Client: The target is a bacterial DUF2442 domain-containing protein: MNTAVNNEPRISAVEITDEVISATLDDGRTISVPLIWSWRLTESSVEQRNNYEIIGNGIGIHWPDIDEDISAEGMLYGVPAQRSRKKISA
The starting nanobody is: EVQLVESGGGVVQPGGSLRLSCAASGFSIRSYYMYWYRQAAGIERELIARIKISGSTKYVDSVKGRFTISRDNSENTMYLQMNSLRAEDTGLYYCAKSEDIFDSDEPPLIWGQGTLVTVSS

Folding the sequences together gives this model.
């Protein structure tokens, strides 16, 4: 029987380059997502994208200068190309 | 399985207050952008409030100062506190969840069933 508590993965460290956002997780994984997936981060200055804070004791990353957020869960399980099927907008 | 269930709607007089709840299952609400929409009869659904992972909020002008979005991560539940209600606030209120890992211009695909708010004198 697996009795382990399924805790959300928590970010312990972040590294941002011109190409990727990399997060070190407390379960031992490192995960990267392309910077280009975020138009806000892509359009920001190096200073703005480096001005981040880890929030919720590692639940996510917040960029106050550009109001962009990402979660550890989102990095692991989110699908950036999974747009809703385009419906006729109301 | 991802589900959103709204509750707390009802009939209220103008100037009154209601608090709507959106109970989420199958995902953690603190990890996604979450939204409230409303739909009046004969009108398309309208985004009225959004809360981001950081807790940052945004509101449509017609509800600013009157409505407050919040969440309780331990209960996996989002709320909409609606004060100073007006007849034009009458409608079906939906909560919704983002699918994208970053902020997106696309409307969300995952919605609750809605809860009816009627403001009448």
């Amino acid at each position: 029987m697996n009795t382990a508590v399924n805790n959300e993965p928590r970010i312990s460290a972040v590294e941002i380059t011109d190409e990727v956002i990399s997060a070190t997780l407390d379960d031992g994984r490192t995960i990267s997502v392309p910077l280009i997936w975020s138009w806000r981060l892509t359009e920001s200055s190096v200073e703005q994208r480096n001005n981040y804070e880890i929030i919720g004791n590692g639940i996510g990353i917040h960029w106050p200068d550009i109001d962009e957020d990402i979660s550890a869960e989102g990095m692991l399980y989110g699908v950036p190309a999974q747009r809703s099927r385009k419906k006729i907008s109301a | 399985e991802v589900q959103l269930v709204e509750s707390g709607g009802g009939v209220v007089q103008p100037g009154g207050s209601l608090r709507l709840s959106c109970a989420a299952s199958g995902f953690s609400i603190r990890s996604y952008y979450m939204y409230w929409y409303r739909q009046a009869a004969g009108i398309e659904r309208e985004l009225i409030a959004r809360i981001k992972i950081s807790g940052s909020t945004k509101y449509v002008d017609s509800v600013k100062g009157r409505f407050t979005i919040s969440r309780d991560n331990s209960e996996n539940t989002m709320y909409l506190q609606m004060n100073s209600l007006r007849a034009e606030d009458t409608g079906l209120y939906y909560c919704a969840k983002s699918e994208d890992i970053f902020d997106s211009d696309e409307p969300p695909l995952i919605w609750g069933q809605g809860t009816l708010v009627t403001v009448s004198s």

Consultant: All structures and binding changes here are computational predictions, not measurements.

Client: Can I53F+F102H in the binder be regarded as beneficial?

Consultant: No, it is predicted to be detrimental. At the start, I53 rests against target D69, I70 and S71, while F102 sits among target I21, V33, W37, L41 and I70. Polar histidine may suit that greasy pocket poorly, but the variant has no reliable pose, and neither replacement can be blamed individually.

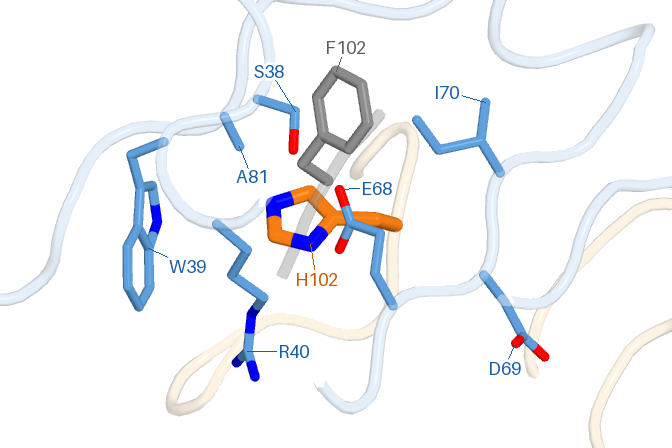
F102H near target S38, W39, R40 and E68, with the old side chain gray, the new one orange and target residues blue. Each close-up shows one of several predicted models, with close polar atoms joined by dashes; some don't hold up in repeat predictions, and the text doesn't count them.

Client: After S54F, does the binder bind more or less avidly?

Consultant: Less avidly, the prediction suggests. In CDR2, S54 hydrogen-bonds to target D69 and touches H62. Phenylalanine is bulkier and lacks the hydroxyl, a plausible explanation, though its placement is uncertain.

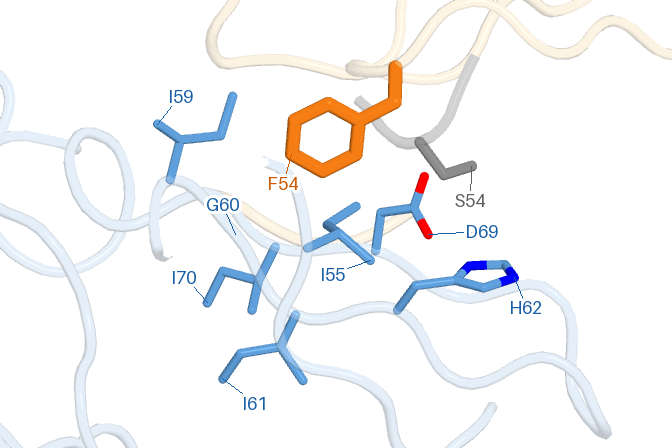
S54F near target I55, H62 and D69.

Client: Is I53N expected to bind less well than the start?

Consultant: Yes, weaker binding is predicted. Asparagine probably sacrifices isoleucine's nonpolar contact with the target strand from D69 to S71, but there is no trustworthy pose to confirm it.

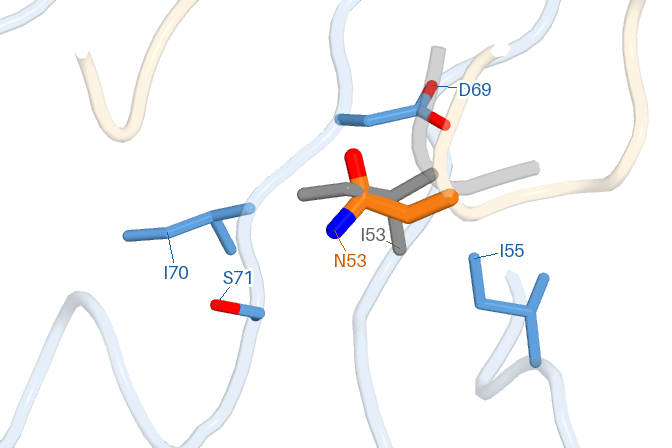
I53N beside target D69, I70 and S71.

Client: Predict the consequence of S31G.

Consultant: Weaker engagement is expected. This CDR1 position keeps its backbone hydrogen bond to target S71, but glycine has no side chain to touch or bond with target E73.

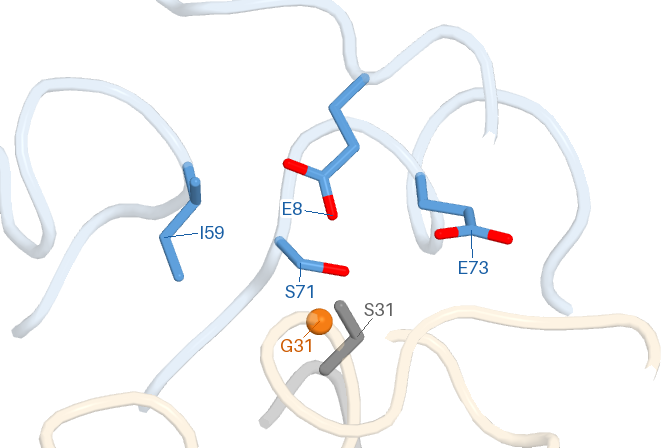
S31G near target S71 and E73.

Client: Does S31T+I53L count as beneficial?

Consultant: No, it is modelled as detrimental. Both positions keep their hydrogen bonds, but T31 no longer lies against target E73, nor L53 against target I70. Shape seems to matter even between similar side chains.

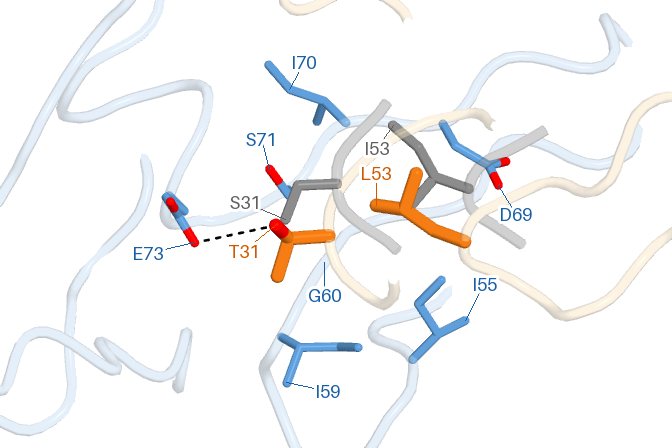
S31T+I53L with target D69, I70, S71 and E73.

Client: Is binding more or less avid after Y32W?

Consultant: More avid, by prediction, making this the best design so far. Tyrosine reaches only target E73; tryptophan keeps that hydrogen bond and spreads over G74, Y77 and G78 as well. The broader ring probably explains the gain. Binder S28 also picks up a backbone bond to target E73, while binder S31 loses its bond there.

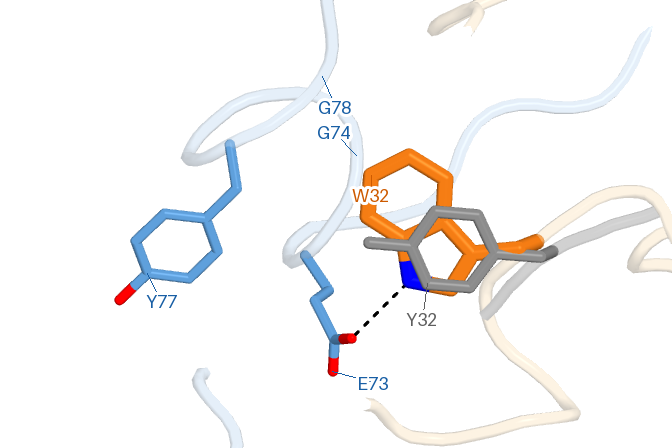
Y32W against target E73, G74, Y77 and G78.

Client: Is W32N+F102H expected to bind less well than that design?

Consultant: Yes, far weaker binding is predicted. N32 retains only the bond to target E73. H102 bonds to target R40 and E68 but abandons the hydrophobic pocket. Polar contacts apparently cannot repay the combined loss of packing.

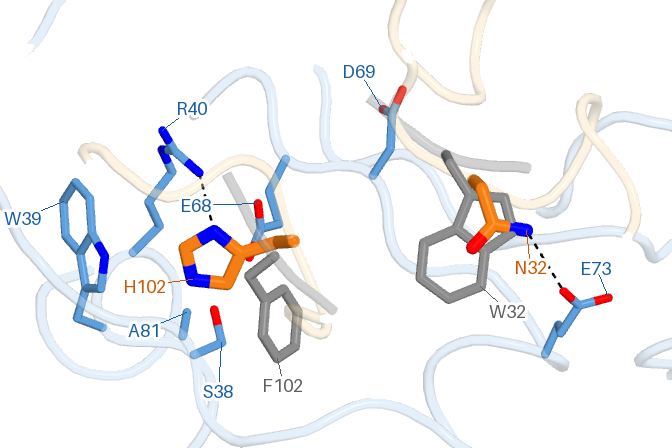
W32N+F102H near target R40, E68 and E73.

Client: What consequence do you predict for W32Y+F102L?

Consultant: Probably weaker engagement, on the modelling. Y32 loses target Y77 and G78. L102 is still hydrophobic but falls short of target I21, V33 and L41. The binder's backbone bonds to target V79 also disappear.

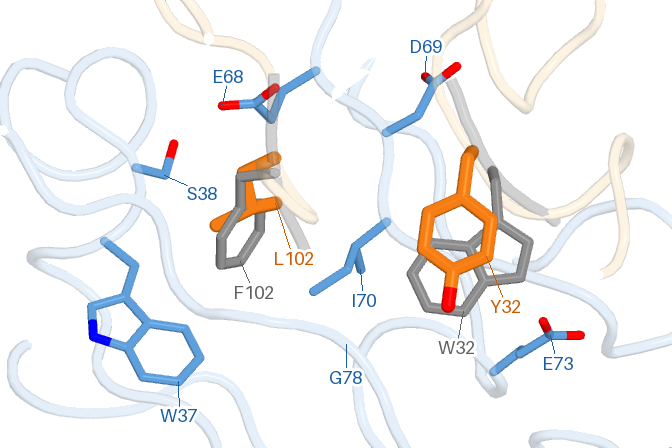
W32Y+F102L near target W37, I70, E73 and G78.

Client: Can I53F+S104K be considered helpful?

Consultant: No, it is predicted to be strongly detrimental. F53 reaches further, to target I55, I59 and G60, but loses the backbone bond to D69, perhaps because the ring displaces CDR2. K104 touches target A81 as serine does; its share of the damage is unknown.

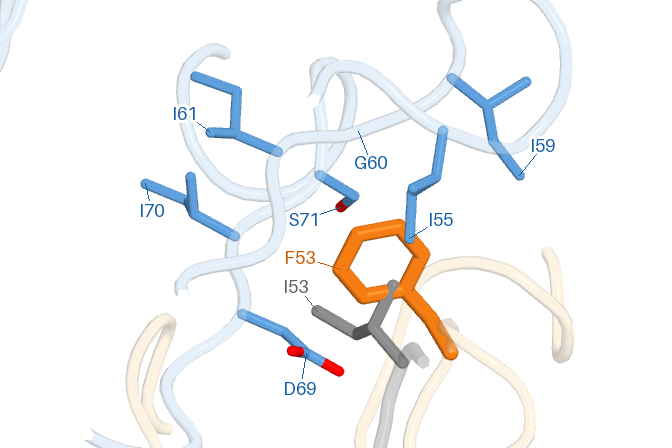
I53F among target I55, I59, G60 and D69.

Client: After S56R+P108N, is the target held more or less avidly?

Consultant: More avidly in the model, and both replacements are carried forward. S56 only grazes target D67, whereas the longer, positive arginine lies against it and forms a salt bridge. N108 skims target V79 to Q82, where proline skims only V79. The salt bridge is the clearer change, but no variant separates the two.

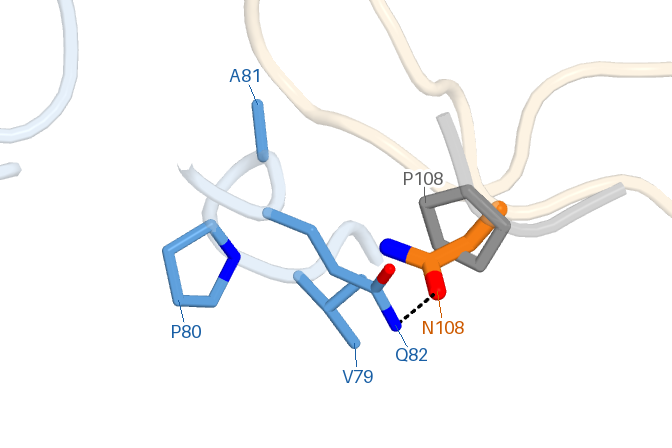
P108N beside target V79, P80, A81 and Q82.

Client: Would you expect S104H to bind less well than the best design so far?

Consultant: No, comparable binding is expected. Either side chain merely brushes target A81 and Q82, so little seems at stake. Serine stays.

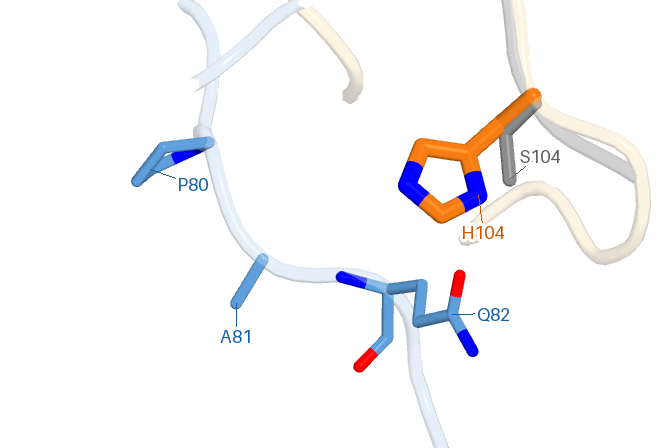
S104H near target A81 and Q82.

Client: Predict the effect of I101Y.

Consultant: Weaker engagement is predicted. In CDR3, I101 nestles against target W37, G74, G78 and V79. Tyrosine adds target V33, I70, M75 and P80, plus a bond to the G78 backbone. These contacts do not explain the decline; crowding is one possibility.

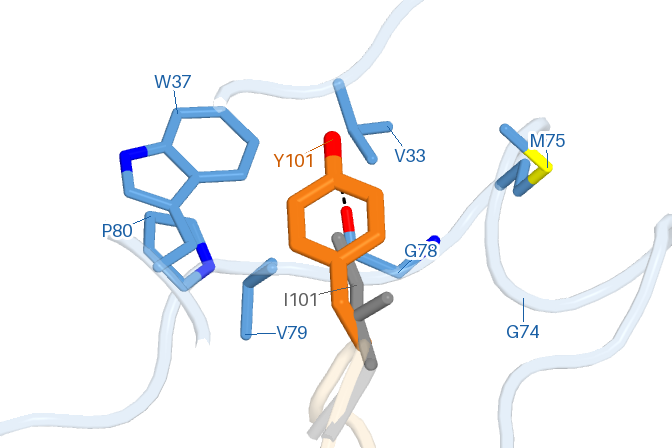
I101Y among target V33, W37, M75 and G78.

Client: Is S28H+W32N beneficial for engagement?

Consultant: No, the computed effect is detrimental. H28 adds contacts with target A4, E8 and E73, but N32 gives up tryptophan's packing from target E73 to G78. That loss probably outweighs anything histidine offers.

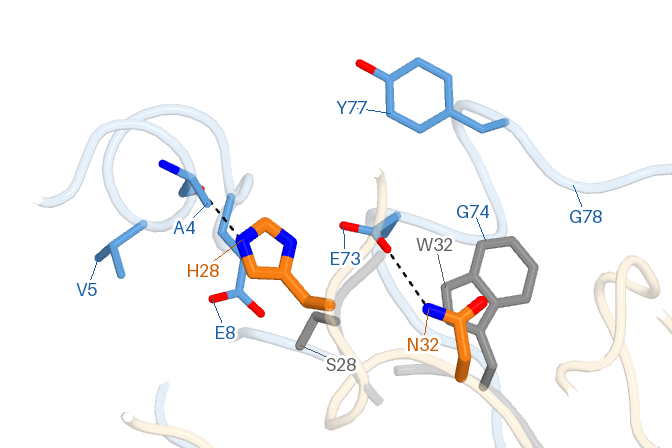
S28H+W32N near target A4, E8, E73 and Y77.

Client: Does W32Y+I101W bind more or less avidly?

Consultant: Far less avidly, the model suggests. Y32 retreats to target E73 alone. W101 touches more of the target than isoleucine, yet both it and binder E99 lose their backbone bonds to target V79, as though its bulk pries the loop away.

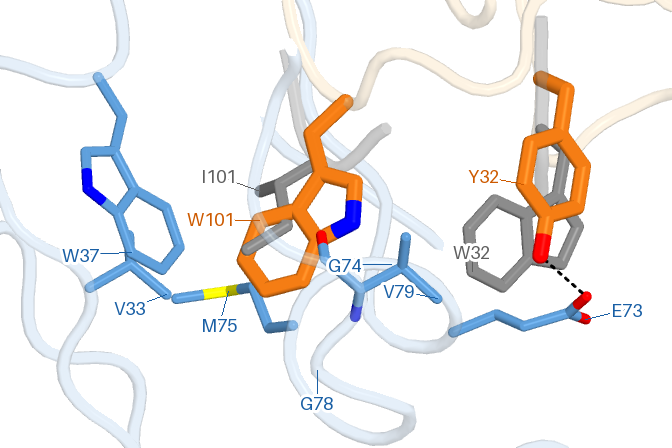
W32Y+I101W with target W37, E73, G78 and V79.

Client: Is S28H+I101V expected to bind less well than the best design so far?

Consultant: No, better binding is predicted, and this becomes the best design so far. H28 keeps serine's backbone bond to target E73 and adds a side-chain bond and packing. V101 preserves the backbone bond to target V79 and, though smaller, also meets I70 and M75, perhaps by seating more deeply. Either replacement, or both, could be responsible.

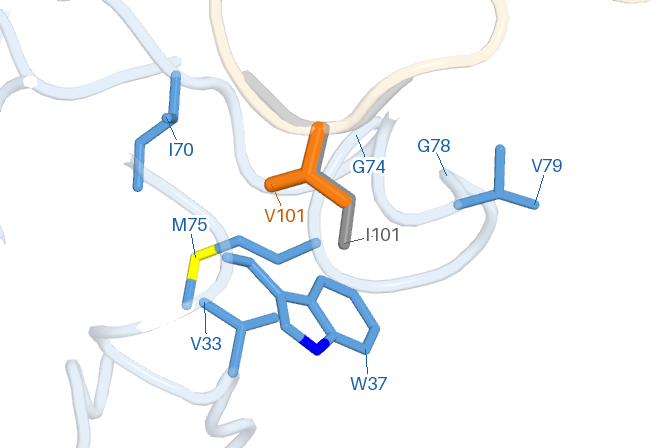
I101V among target W37, I70, M75 and V79.

Client: What should D103K do to engagement?

Consultant: It is predicted to weaken it. D103 forms a salt bridge with target R40, despite lying near acidic E68. Lysine bridges to target D67 instead but brings positive charge beside R40. That repulsion may dominate, even though binder D105 now pairs with the arginine.

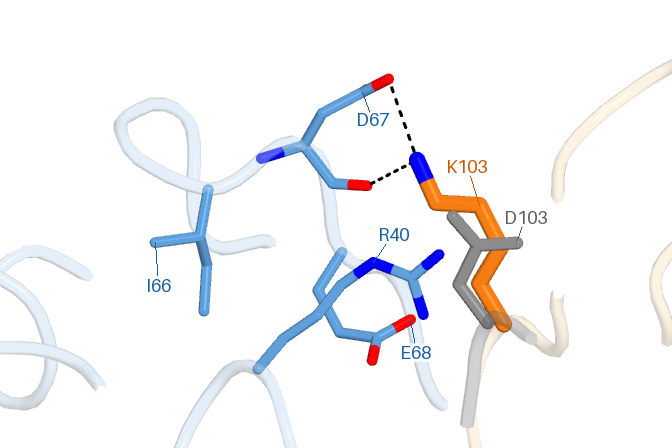
D103K near target R40, D67 and E68.

Client: Can W32Y+L109A be regarded as an improvement?

Consultant: No, it is modelled as detrimental. Tyrosine loses target G74, Y77 and G78, and binder V101 loses target G74 and M75. Position 109 makes no lasting contact either way, so the smaller ring is the likelier cause, though alanine could act indirectly.

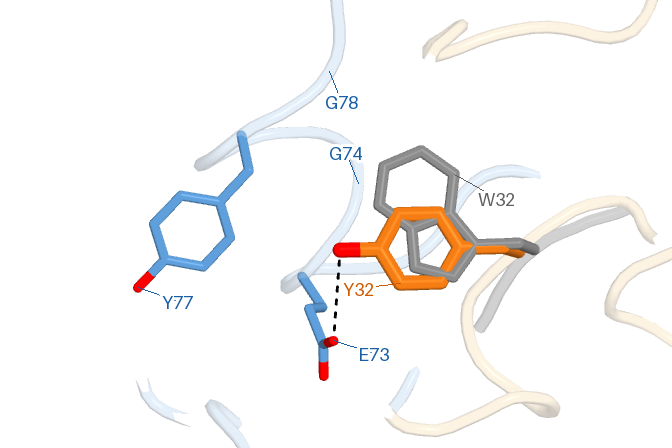
W32Y against target E73, G74, Y77 and G78.

Client: With S31E+D100G, is binding more or less avid?

Consultant: Less avid, by prediction. E31 puts negative charge near target E8 and E73, and binder H28 loses its hold on E73. G100 gives up aspartate's contact with target A81. Repulsion and a floppier CDR3 may both contribute.

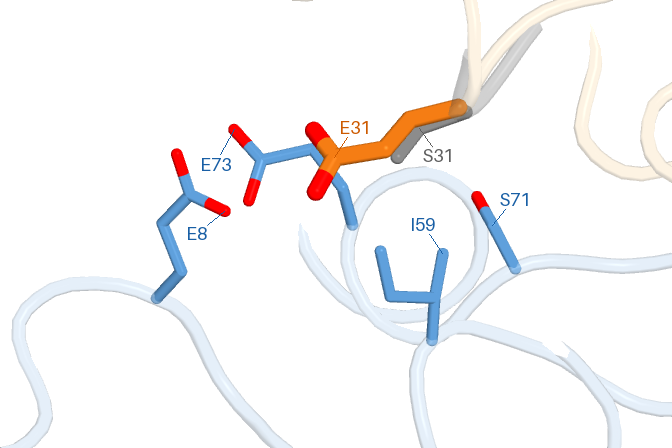
S31E near target E8, S71 and E73.

Client: Is Y33K predicted to bind less well than the best design so far?

Consultant: No, similar binding is expected. Lysine exchanges tyrosine's hydrogen bond to target E68 for a salt bridge and still bonds to the target D69 backbone, but no longer rests against that residue. The trade looks even, and tyrosine stays.

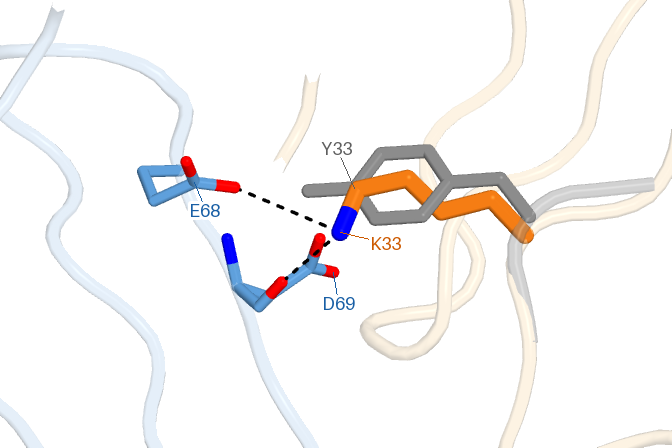
Y33K beside target E68 and D69.

Client: Which design comes out best overall?

Consultant: The one carrying S28H+Y32W+S56R+I101V+P108N. It has a confidently modelled interface and is predicted to bind far better than the start: EVQLVESGGGVVQPGGSLRLSCAASGFHIRSWYMYWYRQAAGIERELIARIKISGRTKYVDSVKGRFTISRDNSENTMYLQMNSLRAEDTGLYYCAKSEDVFDSDEPNLIWGQGTLVTVSS

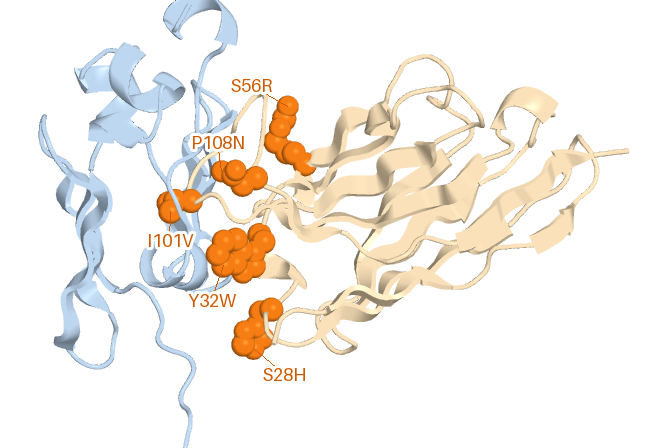
The final complex, target pale blue and binder pale orange, with side chains that differ from the start as orange spheres.

Client: What does this target want from a binder?

Consultant: The predictions favor well-fitted hydrophobic side chains: tryptophan at binder position 32 across target E73 to G78, phenylalanine at 102 in the target pocket around I21, V33 and L41, and a compact residue such as valine at 101, with its backbone bonded to target V79. Along the target's D69 to S71 strand, they favor keeping binder S31, I53 and S54.

Around these, they favor complementary polar groups: binder D103 for target R40, binder K52 and R56 for target D67, and binder H28 for target E73, although R56 and H28 are supported only by paired replacements. Binder position 33 accepts tyrosine or lysine, and 104 serine or histidine.

On the binder, they argue against shrinking 32, large aromatics at 53, 54 or 101, and positive charge at 103. Less directly, they also disfavor an acid at 31 and histidine or leucine at 102.